# Editing a nanobody against ribonuclease VapC

The target was ribonuclease VapC from the archaeal family Haloarculaceae. Its binding site combined a helical surface with a neighboring stretch of loop and strand, and offered both charged and nonpolar side chains.

Target sequence: MILDACFLIDLLEGDDAAVAKLDEISDDLLVVPTLVYTEVAVGIDPETAAGKRFEEIMDGIPLAPYDGEATRHAVDVQRDLQSRGERIGAVDAMIAGIALARGEPIVTRNAGEFARTPVRVSPY

Starting nanobody: DVQLVESGGGLVQPGGSLRLSCAASGDTISSYNVGWYRQAPGKQRELVATILSGGSTYYADSVKGRFTISRDNAKNTVYLQMNSLRPEDTAVYYCNAQDYEGDVLIGDYWGQGTLVTVSS

In silico complex, binder last:
């Protein structure tokens, strides 16, 4: 299960749907894309309660890299979408690449731009 | 509710060909995103190929040029043509169908799988 930025933010805020989803998927292998970690962590002061809570959430969750295989998938997805005038955000394309390289769904509130990609979505 | 049934798996020699079918019932899947996934023993499930509702296709690097995904809307069926098969293609092959209403996923369906064995 690939965790998206909105899911991590909602968990930090104690959102009921995010907490219930985490409990539902607790037996699955959870990973966070390196890109998602960067996106969320930049907005958090590590010396605050929120920063310490973020570290606690992340302590048991491995990072999924944006490596060469993920990159090739991201290029294929965006090139196809671009050829149809349906380009998505660059970060979303890279997250899609990671998900495709792993063959795993993305846990997110809404599919959003992922609906136009071959990526599976697991909404909360 | 949509039900997916995979068929066409079997034993084949390296270099051989197979055609897998994913037949849907309970709804028309012409507007669904449909993918083939495979799982070899002791490995994680991986994406093989996808055909999107708009007809665009996507392939894993390991199968590109050898496998072709296609859709026959009249038969409510998605196919995976597998050519130049290799022992590393040995796996259980699963069909997945995702139904979107706009950007909202409203259905996510799996078949039970069909076994493909490539062995000399």

Residues are numbered sequentially along each chain, without an antibody numbering scheme. All structures were modeled, and every statement about binding is a prediction drawn from them rather than a measurement.

In the starting design, the nanobody's CDR2 loop faced target H73, D80, R84 and P118, CDR1 met the backbone of target A115, and CDR3 spread from target A111 to P123. Each mutant was built on and compared with the template, the best design up to that point. Every edit was in the binder.

## L52R, Y58R and Y100R

With L52R, Y58R and Y100R, predicted binding dropped sharply, and no reliable pose emerged. In CDR2, L52 had rested on target T117 and P118, while Y58 had hydrogen-bonded to target H73 and covered target L100 and P118. In CDR3, Y100 had lain against target A111 and A115. Arginines probably suited these largely nonpolar surfaces poorly.

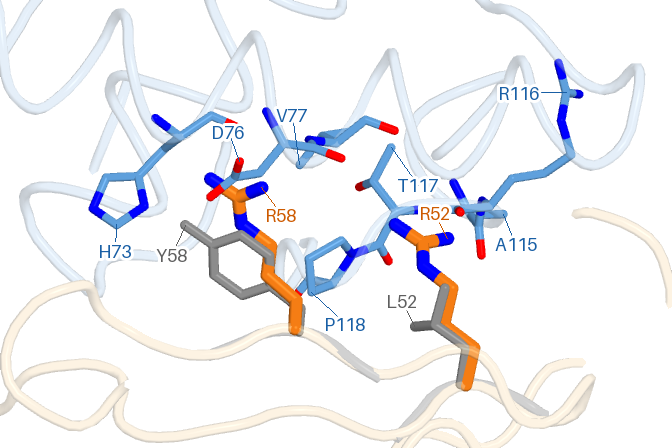
Y58R and L52R overlaid on the template's pose near target H73, T117 and P118, with old side chains gray, new ones orange and target residues blue. Only one of the repeated predictions is pictured each time, with dashes for its possible hydrogen bonds; the text follows the consensus of the predictions, so the two can differ.

## S56Y and Q98Y

The S56Y and Q98Y edits greatly decreased predicted affinity and left the complex's arrangement uncertain. S56 in CDR2 had hydrogen-bonded to target D80 and R84. Q98 in CDR3 had leaned on target R120 and bonded to the backbone of V121. A bulky ring may have been unable to reproduce either geometry.

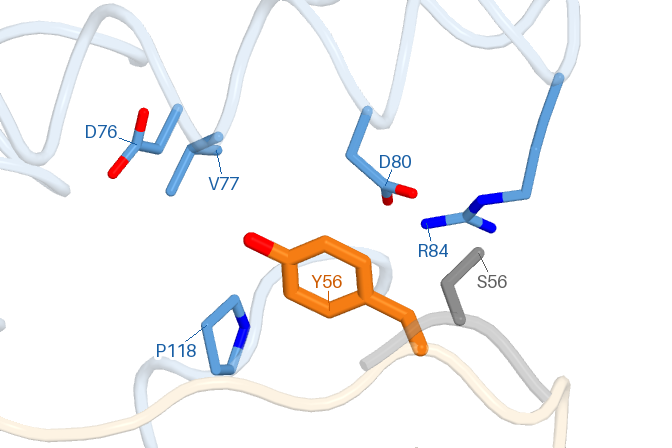
S56Y beside target D80 and R84.

## Q98R, Y100M and D103Y

When Q98R, Y100M and D103Y were introduced, the modeled complex was far weaker and could not be placed reliably. The edits replaced the glutamine that bonded to target V121, the ring on target A111 and A115, and the aspartate against target G112. No single CDR3 edit could be blamed.

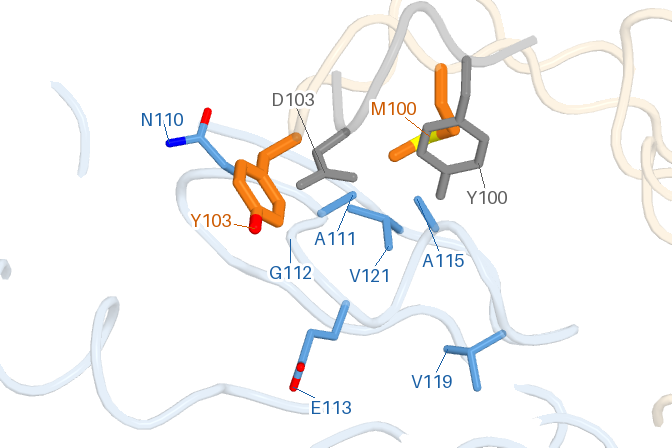
D103Y and Y100M overlaid on the template's pose near target A111, G112 and A115.

## Y100R and G102D

Given Y100R and G102D, expected binding fell steeply, again without a dependable pose. G102 had only grazed target A115, whereas Y100 had covered both A111 and A115. Placing a charge on those alanines seemed the likelier cause.

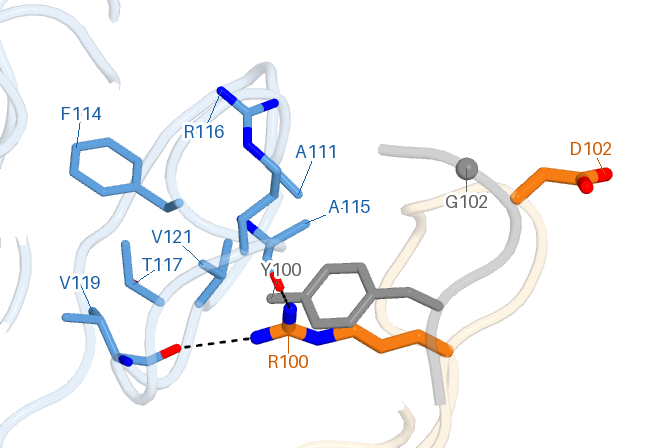
Y100R and G102D near target A111 and A115.

## S56N, Q98R and L105A

Together, S56N, Q98R and L105A decreased predicted affinity. N56 touched target R84 but lost the serine's hydrogen bonds to D80 and R84. R98 stayed against target R120, although its backbone partner shifted from V121 to P118. In CDR3, A105 still met target P123, with less nonpolar surface than leucine. Any of these could have contributed.

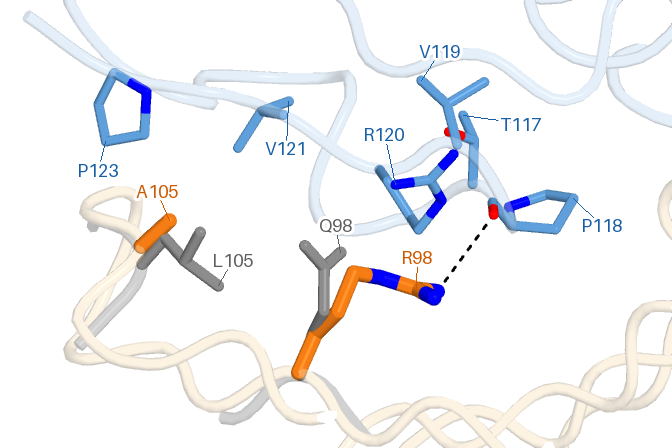
Q98R and L105A near target P118, R120, V121 and P123.

## G54S and D99L

When G54S and D99L were introduced, the modeled complex was tighter. Neither position had made steady target contact, and afterward S54 in CDR2 only brushed target R84. Elsewhere, binder D103 gained a salt bridge with target R116, while binder D61 lost one with target R72. These contacts did not clearly explain the gain. The mutant became the template.

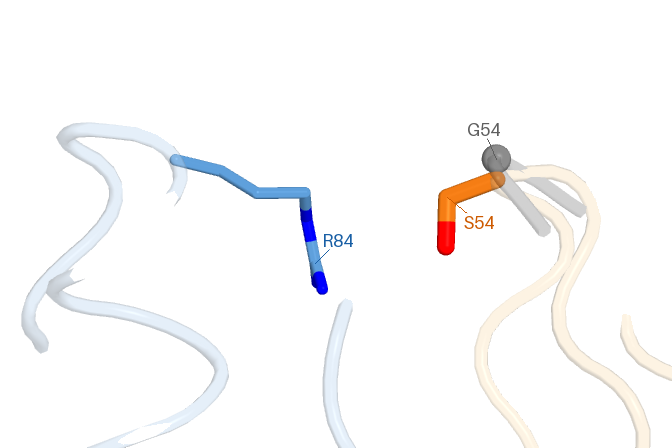
G54S beside target R84.

## S53A, Y100F and D103G

With S53A, Y100F and D103G, predicted binding rose. F100 kept the contacts with target A111 and A115 and added V121, suggesting that a ring without a hydroxyl suited this nonpolar patch. G103 gave up the salt bridge to target R116 but retained a backbone-to-backbone hydrogen bond with target G112. Position 53 stayed out of steady contact. All three edits were carried forward.

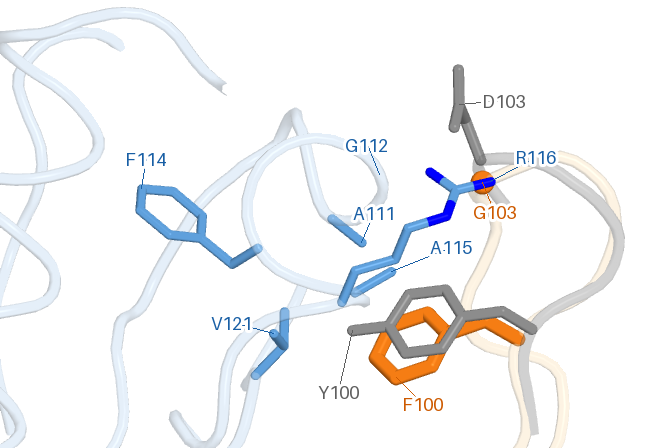
Y100F and D103G near target A111, G112, R116 and V121.

## Q98R, F100Y and I106T

The combination of Q98R, F100Y and I106T greatly decreased computed affinity and yielded no trustworthy pose. I106 had made no lasting target contact, but Q98 and F100 had both touched target V121, so disturbing them together may have been costly. Tyrosine alone was an unlikely explanation, since earlier templates had accommodated it.

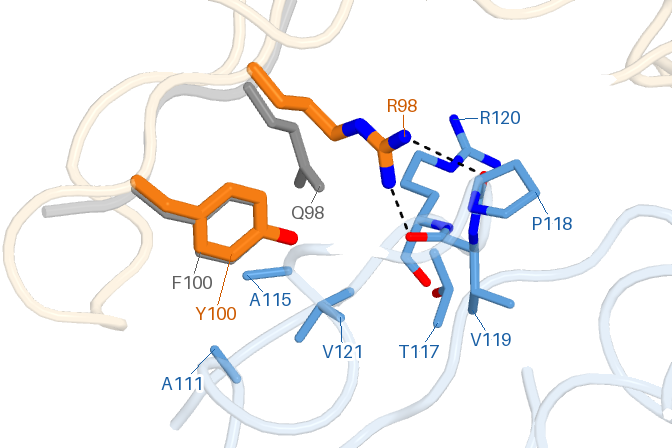
Q98R and F100Y near target A115, R120 and V121.

## S54G, N96F and G103S

When S54G, N96F and G103S were introduced, the modeled complex was much weaker. G54 lost the serine's contact with target R84, and framework Q44 of the binder parted from target L29. However, F96 in CDR3 lay against target R120, which the asparagine had scarcely reached, and S103 kept the backbone bond to target G112. The contacts only partly explained so large a loss.

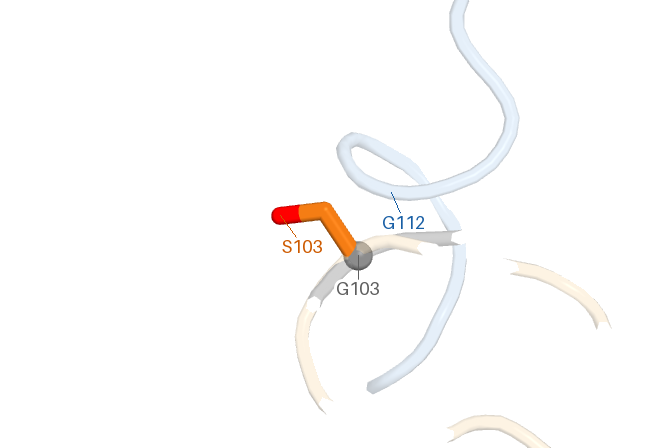
G103S beside target G112.

## N33G, L52M and S54R

Given N33G, L52M and S54R, expected binding dropped markedly. G33 in CDR1 lost the hydrogen bond to the target A115 backbone, and binder T50 lost one to the target P118 backbone. M52 touched target P118 as well as T117. R54 formed a salt bridge with target D80 and bonded to the R116 backbone, but sat against the like-charged R84. Repulsion and lost backbone bonds plausibly outweighed the new contacts.

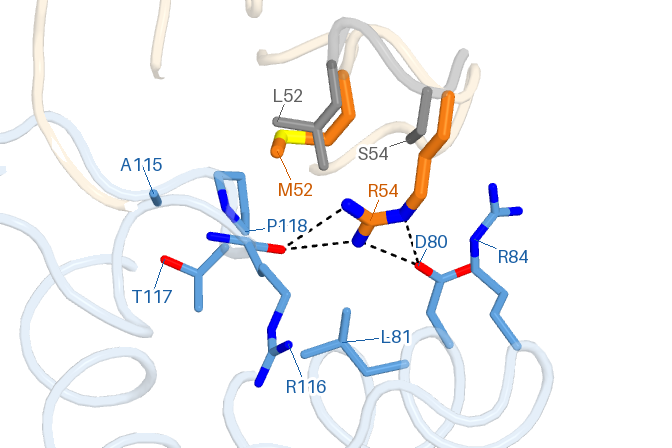
L52M and S54R near target D80, R84, R116 and P118.

## S56T and D108E

The S56T and D108E edits left predicted affinity about the same. T56 kept the hydrogen bond to target D80 and nestled against it, but lost the bond to R84. E108 in CDR3 preserved the aspartate's salt bridge with target R120. These conservative edits appeared tolerated but were not carried forward.

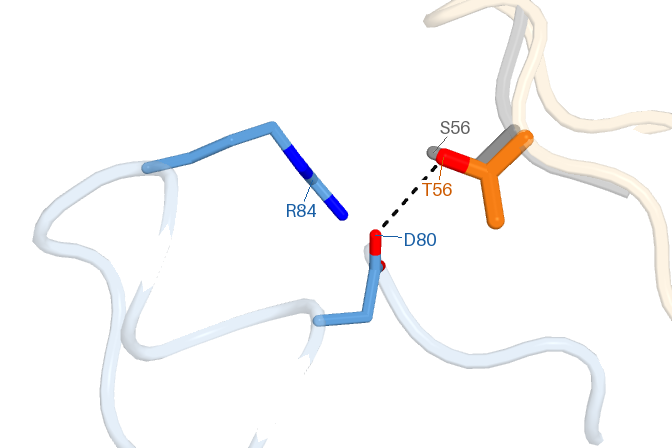
S56T beside target D80 and R84.

## Q98E, F100Y and L105S

When Q98E, F100Y and L105S were introduced, the modeled complex was far weaker, with no credible pose. Q98 had bonded to the target V121 backbone, and a charged glutamate cannot donate a hydrogen bond as an amide can. The other edits put hydroxyls where F100 and L105 had met nonpolar target residues, including V121 and P123, which may have compounded the loss.

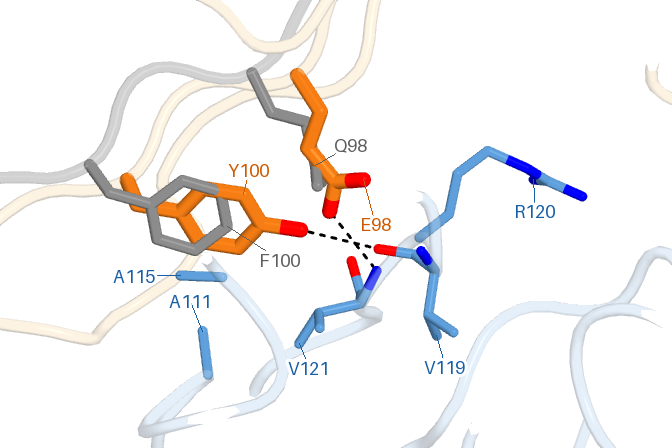
F100Y and Q98E near target A111, R120 and V121.

## F100W and G103P

With F100W and G103P, predicted binding fell sharply. W100 still covered target A111, A115 and V121, and P103 retained the backbone bond to target G112, but binder T50 lost its bond to the target P118 backbone. The larger ring or the rigid proline may have shifted the fit, although the local contacts gave no explanation.

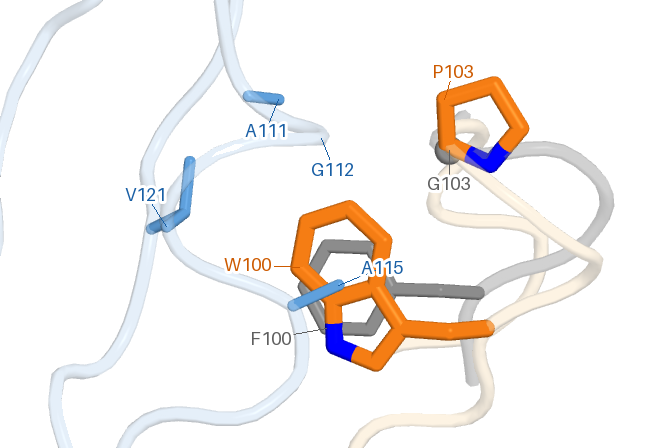
F100W and G103P near target A111, G112, A115 and V121.

## N33K, G102D and V104E

The N33K, G102D and V104E edits increased predicted affinity. N33 had bonded only to the backbone of target A115. K33 bonded to the backbone at target F114, A115, T117 and V119, and lay against P118. Lysine's long chain probably carried its ammonium group into a cluster of carbonyl oxygens. Positions 102 and 104 made no steady target contact before or after, so K33 was the likeliest contributor, though it was not tested alone. This mutant became the template.

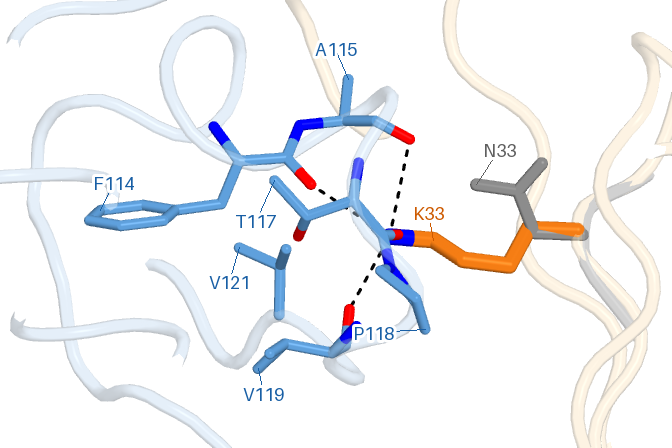
N33K among target F114, A115, T117, P118 and V119.

## S54G and Y58R

When S54G and Y58R were introduced, the modeled complex was weaker. G54 again lost contact with target R84. R58 stayed on target P118 and formed a salt bridge with D76, but gave up the tyrosine's packing and hydrogen bonds with target H73 and L100. Binder D61 regained its salt bridge with target R72, and binder Q98 regained contact with target V121. These gains apparently did not compensate.

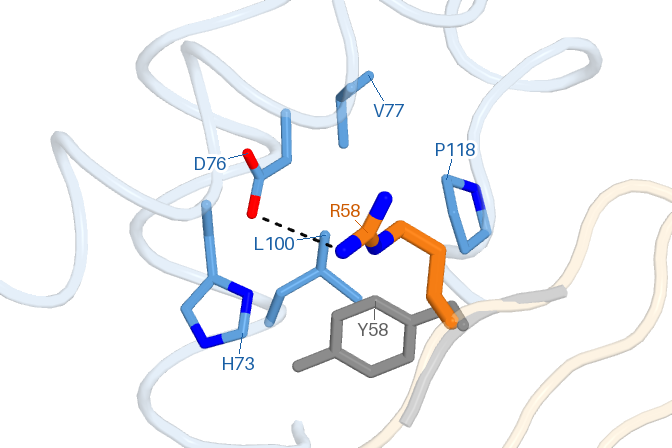
Y58R near target H73, D76, L100 and P118.

## K33L and T50D

Given K33L and T50D, expected binding dropped steeply, and the pose became unreliable. Leucine could not supply lysine's hydrogen bonds to the target backbone. T50 in CDR2 had rested on target P118 and bonded to its backbone, where an aspartate probably set negative charge against a carbonyl oxygen.

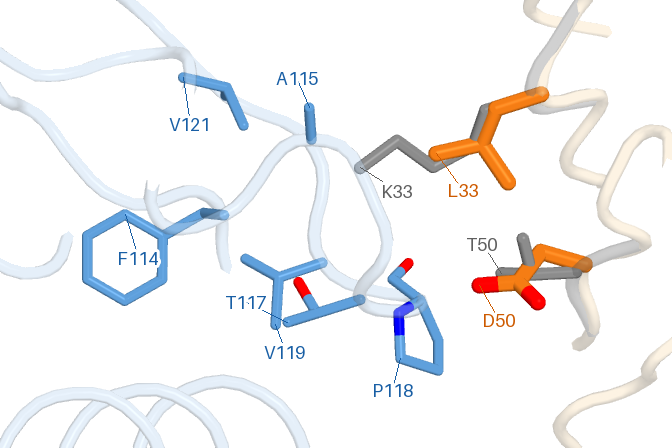
K33L and T50D overlaid on the template's pose near target A115, P118 and V119.

## The final design and what the target favors

The best design carried N33K, S53A, G54S, D99L, Y100F, G102D, D103G and V104E. Its interface was modeled with confidence, and it was predicted to bind far better than the starting nanobody.

Final sequence: DVQLVESGGGLVQPGGSLRLSCAASGDTISSYKVGWYRQAPGKQRELVATILASGSTYYADSVKGRFTISRDNAKNTVYLQMNSLRPEDTAVYYCNAQLFEDGELIGDYWGQGTLVTVSS

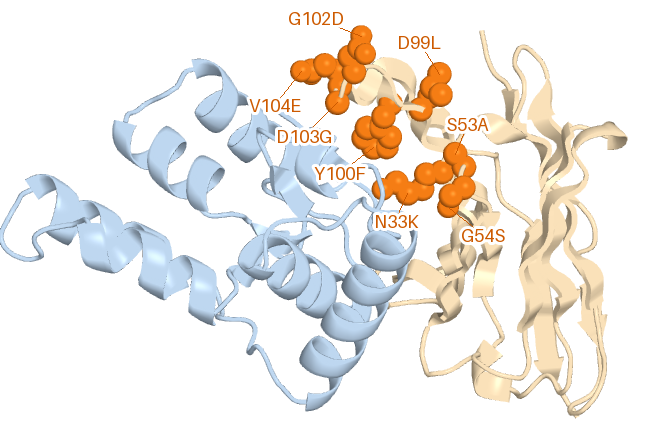
The final complex, with the target pale blue, the binder pale orange and side chains that differ from the start as orange spheres.

Because edits came in groups, the preferences at individual positions remained inferences. The predictions favored hydrogen-bond donors facing the target backbone from F114 to V121, supplied by binder K33, T50 and Q98. They also favored phenylalanine at binder position 100 over target A111, A115 and V121, leucines at 52 and 105 against target T117 and P123, and glycine at 103 beside target G112.

On the helical surface, the predictions favored small hydroxyl side chains at binder positions 54 and 56, near target D80 and R84, and tyrosine at 58 against target H73. Target R120 was partnered by an acid at binder position 108 and by framework Y37 and W110.

The predictions disfavored mutants that replaced Q98, removed the donor at 33, or put arginine at 52, 54, 58 or 100. New salt bridges did not appear to make up for lost backbone hydrogen bonds or aromatic packing.